Biochemist: The target is an NADH:ubiquinone oxidoreductase from Pseudomonadota, possibly just one domain.

Target sequence: MPLPHHIKIFNDTVMGGRSNSQVRISNQAIHFSGEVSLANNGGFASMRSQWPWVHRPVISQHIDTIQITVQGDGKRYQFRLFTADNSDGSAYVYDFETVDKETAVITIALSVFSARFRGRAIQKPDLKLDNILEYGLLIGDKQVGCFSLCFKGIELIGN

Starting minibinder, 82 residues: QITLAEILKIIEEYGNGKKPISSEELLKAAQEFFKNLPEDDLKKRITVLDALAKVFENNPELRKQVEVHLEFVMDRYLEEQQ

This is the structural model for those sequences.
């Protein structure tokens, strides 16, 4: 899977928060790292990137599962998907845990993503791969301190 | 110190073109407002963040940044309402 070209950081700075983060691309992986601070009503760091298939139709009609490969630090993260019909700021969210220094392949059926808008679970249409524009990673949940997540890739898995 | 009424007016005037400030200057003014709010005043935070999201309707990058903050504050607000 090709690495995305359009990575953007969205930290807690609008409210004056002091979390920081950065992204480096190395060895065909995205290294998302930084420090979460609860200061000034903050407490999150996040990134977004272009969906690798946003300009290429998915030809297999039976893809119902996404696999992500990560090497974490023992902290919890969200994998987030943003679609064309989520212009209102909602997202499809999957929470996952990591084990420090362990590479894991996380298998996520499309049906298990939770659609969320401004802190609430909402009812949205079934997630369709062809509607995805961006994916994201977020760390929060009061996990103060340094974090490091190596995001190694996304695979689409069919039946 | 910027009051709620003052920051909302600045946001409104930015949105309708009456205030010739940059988006960076607007966000800095919002940061000053948030800095002086009590930590538990989540309603005023939500009010200002919602106003920012509206004036950034046609600026996707800033809208995304504000929506992430708004989600974070809403999560805290809803959690406290139990």
């Amino acid at each position: 899977m090709p690495l995305p070209h359009h990575i953007k950081i969205f930290n807690d700075t609008v409210m004056g928060g002091r979390s920081n983060s950065q992204v480096r691309i190395s060895n065909q992986a995205i290294h998302f790292s930084g420090e979460v601070s609860l200061a000034n009503n903050g407490g999150f760091a996040s990134m977004r990137s272009q969906w690798p298939w946003v300009h290429r139709p998915v030809i297999s009609q039976h893809i119902d599962t996404i696999q992500i490969t990560v090497q974490g630090d023992g902290k919890r993260y969200q994998f987030r998907l943003f679609t064309a019909d989520n212009s209102d700021g909602s997202a499809y969210v999957y929470d996952f845990e990591t084990v420090d220094k362990e590479t894991a392949v996380i298998t996520i059926a499309l049906s298990v993503f939770s659609a969320r808008f401004r802190g609430r679970a909402i009812q949205k249409p079934d997630l369709k791969l062809d509607n995805i524009l961006e994916y994201g990673l977020l760390i929060g949940d009061k996990q103060v301190g340094c974090f490091s997540l190596c995001f190694k890739g996304i695979e689409l898995i069919g039946n | 110190q910027i009051t709620l009424a003052e920051i909302l007016k600045i946001i409104e005037e930015y949105g309708n073109g009456k205030k010739p400030i940059s988006s960076e200057e607007l966000l800095k003014a919002a940061q000053e407002f948030f800095k002086n709010l009590p930590e538990d005043d989540l309603k005023k935070r939500i009010t200002v963040l919602d106003a920012l999201a509206k004036v950034f309707e046609n600026n996707p990058e800033l809208r995304k940044q504000v929506e992430v903050h708004l989600e974070f504050v809403m999560d805290r607000y809803l959690e406290e309402q139990q």

Where does it sit?

Structural biologist: Mainly through helix 4, it covers target strand residues including F10, F44, R48 and R80, and loops carrying V14, M15, N41 and R118. All structures and outcomes here are model predictions, untested by experiment.

Biochemist: What happens with binder substitutions Q31R in helix 2, plus E67K and E71S in helix 4?

Structural biologist: The candidate scores below the start. R31 shifts a backbone hydrogen bond from the target's T13 to V14. K67 and S71 give up salt bridges to the target's R118 and R80, although serine still hydrogen-bonds to R80. Removing acids beside arginines may be the cost.

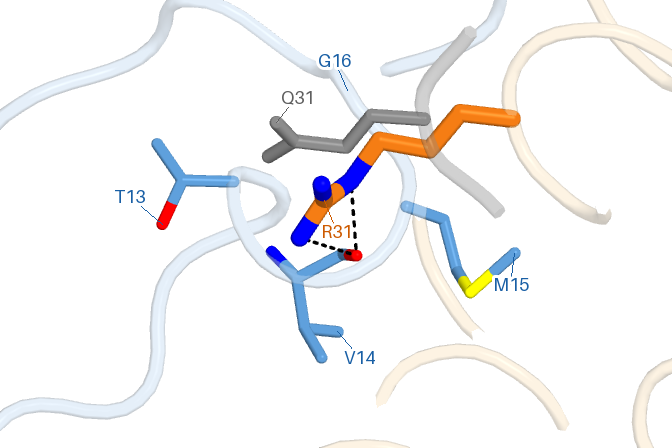
Q31R near target T13, V14, M15 and G16, with the old side chain gray, the new orange and target residues blue. The close-ups each come from a single predicted structure, whose polar contacts are dashed; the text follows the consensus of the predictions, so the two can differ.

Biochemist: And L49R and L52F in helix 3, with L78I in helix 4?

Structural biologist: A large predicted loss. Originally L49 rests against the target's M15, L52 grazes V14, and L78 meets G119 and R120. The candidate has no reliable placement, so its contacts cannot explain the result.

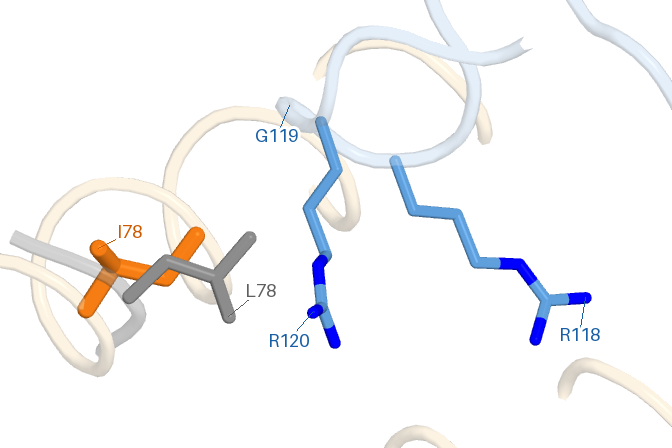
L78I beside target R118, G119 and R120.

Biochemist: How about F34L in helix 2 and D50R in helix 3?

Structural biologist: That scores below the start. F34 covers the target's V14 and M15, whereas the smaller leucine hardly reaches the surface. R50 replaces a salt bridge to the target's R118 with a positive charge near R120. Either could hurt.

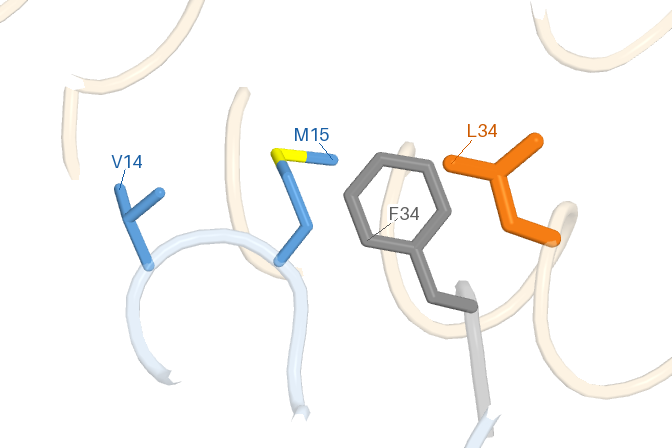
F34L beside target V14 and M15.

Biochemist: What about Q31K with K64H?

Structural biologist: A predicted gain, making this the current lead. In helix 4, H64 gives up lysine's salt bridge to the target's E134, but keeps touching F10 and R48, adds F82 and hydrogen-bonds to R48. A polar ring plausibly suits that aromatic, charged patch. K31 moves from the target's T13 and V14 to G16, so the credit cannot be divided.

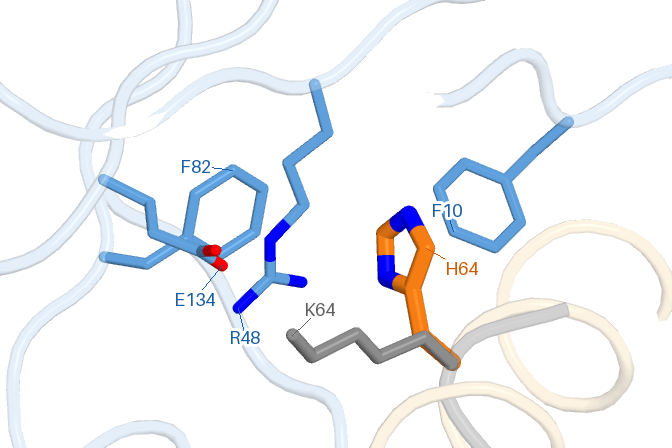
K64H among target F10, R48, F82 and E134.

Biochemist: On that background, D50N with R63Q?

Structural biologist: It scores far below the current lead. N50 reduces the salt bridge with the target's R118 to a hydrogen bond. In helix 4, Q63 bonds to the target's S87 backbone, where arginine bonds to and lies against D88. Losing charge complementarity may matter at both places.

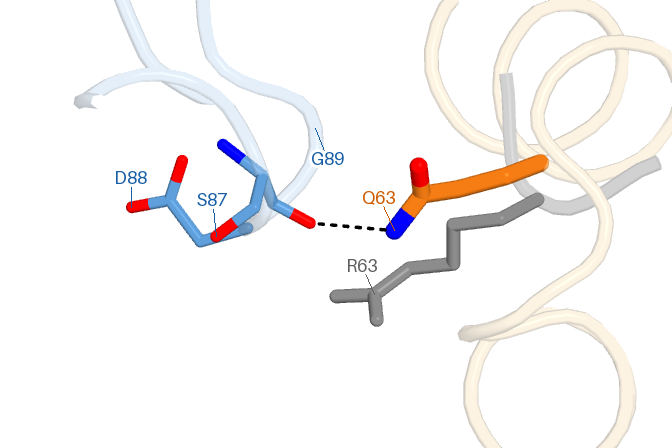
R63Q near target S87, D88 and G89.

Biochemist: What do L49V, E61M and E67D do?

Structural biologist: They bring a large predicted loss. V49 scarcely reaches the target's M15. M61, in helix 4, still touches the target's K8 and F10 but cannot form the salt bridge to K8. D67 keeps its bridge to R118 yet leaves G89, suggesting that reach matters alongside charge.

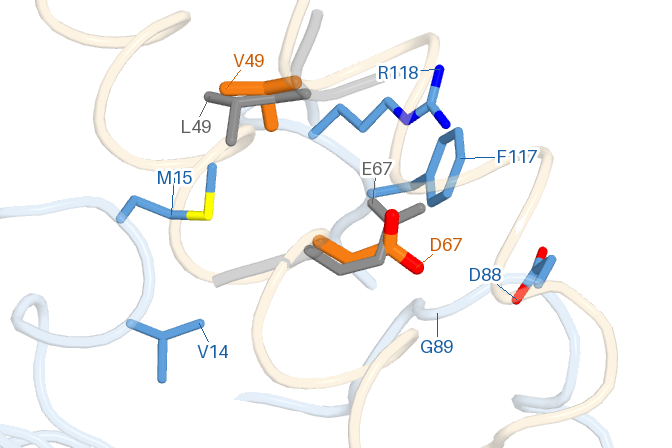
E67D and L49V with target V14, M15, D88, G89, F117 and R118.

Biochemist: And L49V combined with E39R and L78I?

Structural biologist: The predicted loss is large. In a binder loop, R39 loses the backbone hydrogen bond to the target's N41, while I78 loses steady contact with R120. V49 does touch the target's M15 here, so missing that methionine cannot explain both valine results.

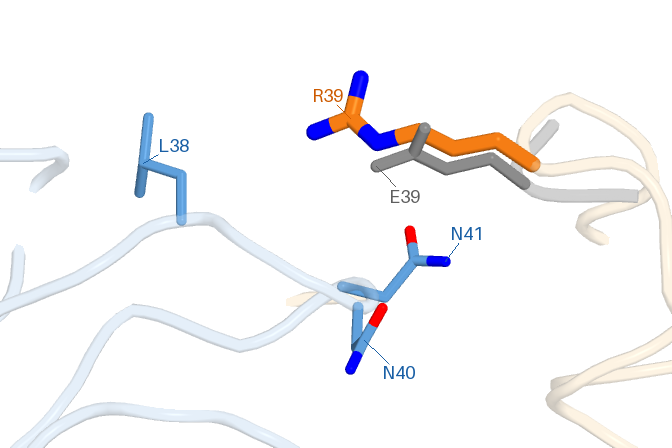
E39R near target L38, N40 and N41.

Biochemist: What if K31I and E67L come together?

Structural biologist: The pair scores far below the current lead. I31 moves from the target's G16 onto V14 and M15. L67 retains G89 and adds F117, but forfeits the R118 salt bridge. The new hydrophobic contacts apparently do not compensate for what is lost.

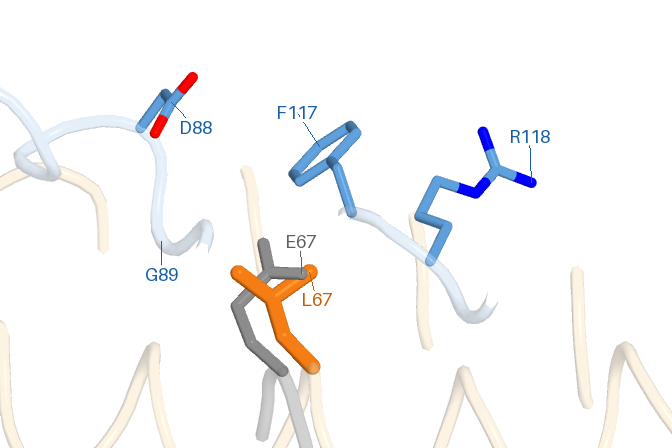
E67L among target D88, G89, F117 and R118.

Biochemist: How do E67R, E71M and R76E fare, all in helix 4?

Structural biologist: They give a large predicted loss. The original residues pair with the target's R118, R80 and N41, respectively. No dependable arrangement emerges for the candidate, so blaming those polar links is only an inference.

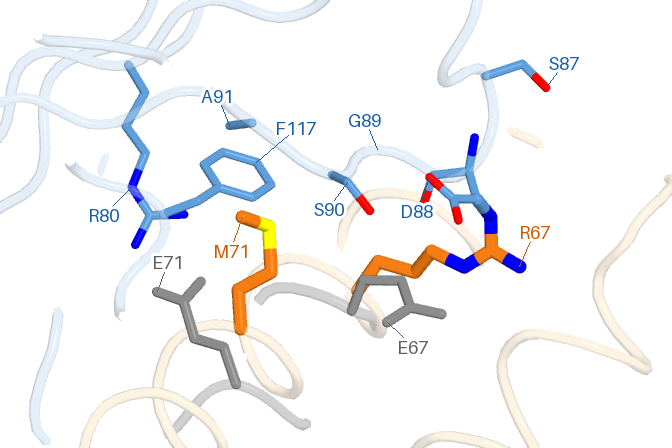
E67R and E71M near target R80, S87, D88, G89 and F117.

Biochemist: And D50N with F72L?

Structural biologist: This falls far below the current lead. In helix 4, L72 keeps the target's F44 but exchanges L138 and G140 for G42 and G43. N50 again has only a hydrogen bond to R118. Both asparagine candidates drop sharply, which casts suspicion on it without isolating it.

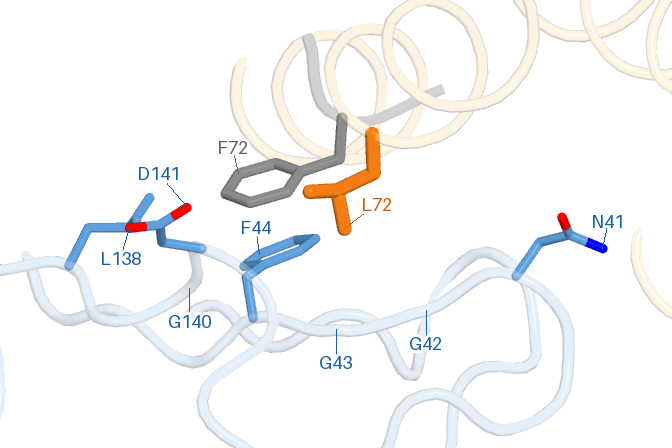
F72L near target N41, G42, G43, F44, L138 and G140.

Biochemist: What comes of E61D and V68L?

Structural biologist: The candidate scores above the current lead and replaces it. D61 preserves the contacts with the target's K8 and F10, salt bridge included. L68, in helix 4, meets the target's F44 as valine does, perhaps more snugly. The binder's Q65 and E39 gain hydrogen bonds to the target's T13 and N40, but the substituted residues' unchanged partners explain little.

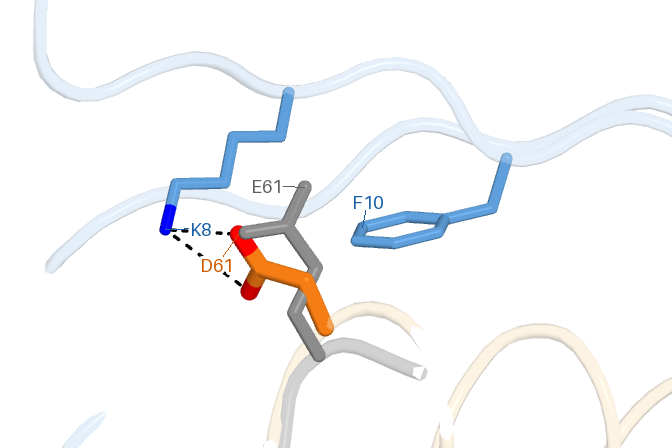
E61D beside target K8 and F10.

Biochemist: Next, L27R, E39D and H64V?

Structural biologist: A predicted loss. In helix 2, R27 hydrogen-bonds to the backbone of the target's V14, which leucine only brushes. D39 trades a bond to N40 for another to N41. V64 loses the target's F82 and the hydrogen bond to R48, consistent with the histidine being useful.

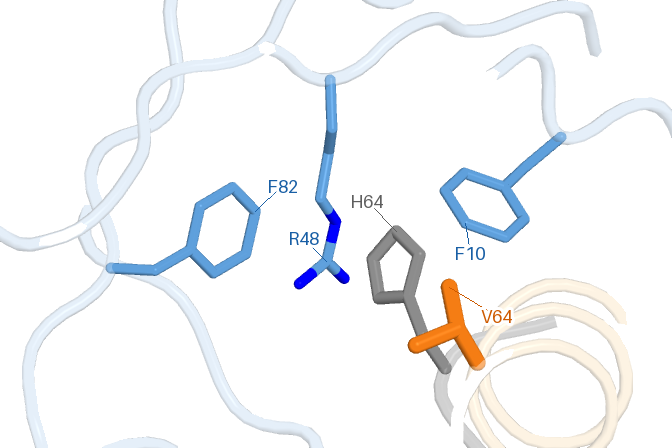
H64V among target F10, R48 and F82.

Biochemist: What about H69T, F72N and D75I along helix 4?

Structural biologist: Together they give a predicted gain and become the current lead. T69 surrenders histidine's backbone hydrogen bonds to the target's D12, T13 and V14, but stays against V14 and M15. N72 leaves L138 and G140, keeps F44 and bonds to the backbone of N41 and G42. I75 settles on the target's G119, which aspartate barely reaches. Satisfying exposed loop backbone may help, though no substitution is isolated.

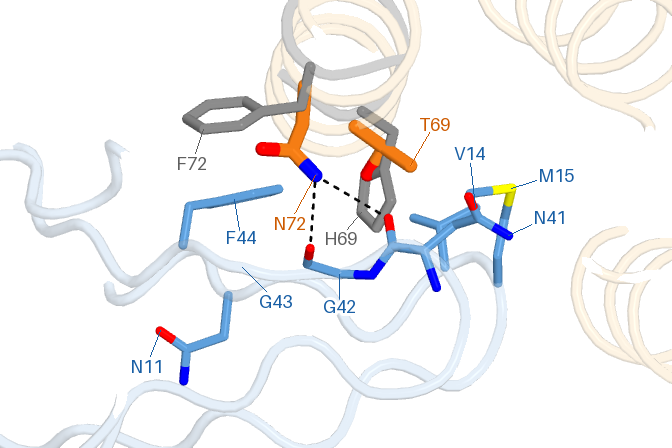
H69T and F72N with target N11, V14, M15, N41, G42, G43 and F44.

Biochemist: And L27F with E39Y?

Structural biologist: It scores about level with the current lead, which stays. F27 makes fuller contact with the target's V14. Y39 keeps the backbone bond to N41, lies against N40 and N41, and bonds to L38's backbone. These extra contacts bring no evident predicted benefit.

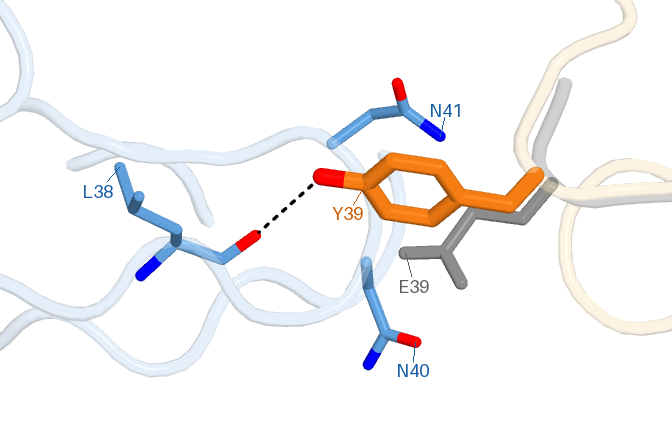
E39Y near target L38, N40 and N41.

Biochemist: What do E71R and N72W do?

Structural biologist: The prediction is essentially unchanged, so neither is kept. R71 turns the salt bridge with the target's R80 into a like-charge encounter, while touching R118 and L138. W72 retains the bonds to the N41 and G42 backbone and spreads onto L38, G43 and K142. Broader packing might offset the repulsion, or the bridge may be dispensable.

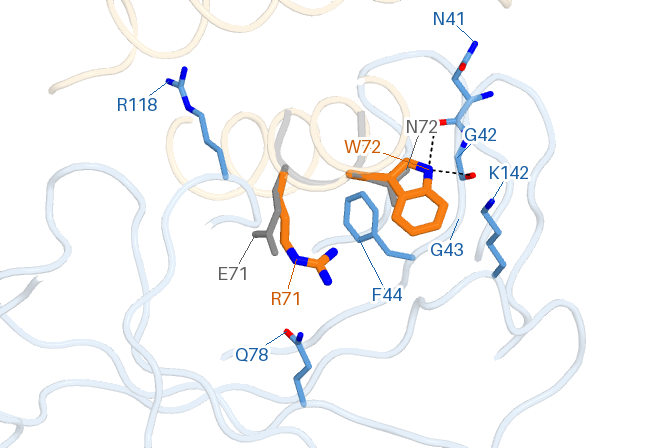
N72W and E71R with target N41, G42, G43, F44, R118 and K142.

Biochemist: And E39A with L78I?

Structural biologist: No appreciable predicted change, and the current lead stands. A39 still bonds to the target's N41 through its own backbone, which needs no particular side chain. I78 touches R120 just as leucine does, so it seems tolerable in this setting.

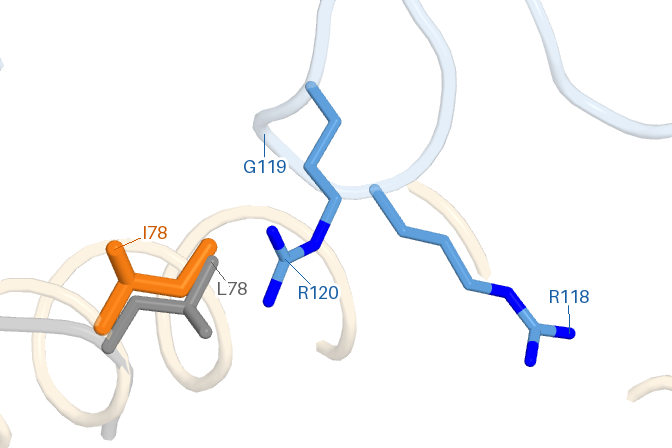
L78I alongside target R118, G119 and R120.

Biochemist: Which design is best overall?

Structural biologist: The one carrying Q31K, E61D, K64H, V68L, H69T, F72N and D75I. It scores far above the start, with a confidently predicted interface.

Its sequence: QITLAEILKIIEEYGNGKKPISSEELLKAAKEFFKNLPEDDLKKRITVLDALAKVFENNPDLRHQVELTLENVMIRYLEEQQ

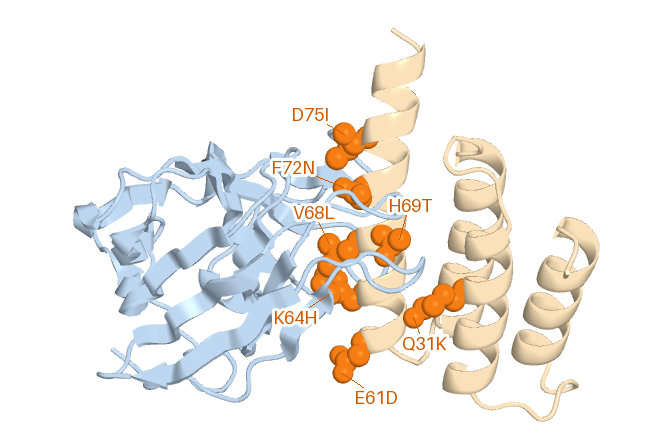
The whole final complex, with the target pale blue, the binder pale orange and side chains that differ from the start as orange spheres.

Biochemist: So what does this target want from a binder?

Structural biologist: The predictions favor acids at binder positions 50 and 67 facing the target's R118, preferably glutamate at 67, and an acid at 61 facing K8. They favor hydrophobic F34 and L49 against the target's M15, and L68 against F44. Histidine suits position 64 beside the target's F10, R48 and F82, while position 72 takes asparagine or tryptophan, both bonding to the N41 and G42 backbone. The binder's K31, R63, T69 and I75 meet the surrounding loops.

They argue against removing the acids near the target's R118 or shrinking the binder's 34 and 49. Binder positions 39, 71 and 78 look more forgiving in some combinations, and extra contacts alone guarantee no predicted gain. Since every candidate combines substitutions, each single-position preference remains an inference.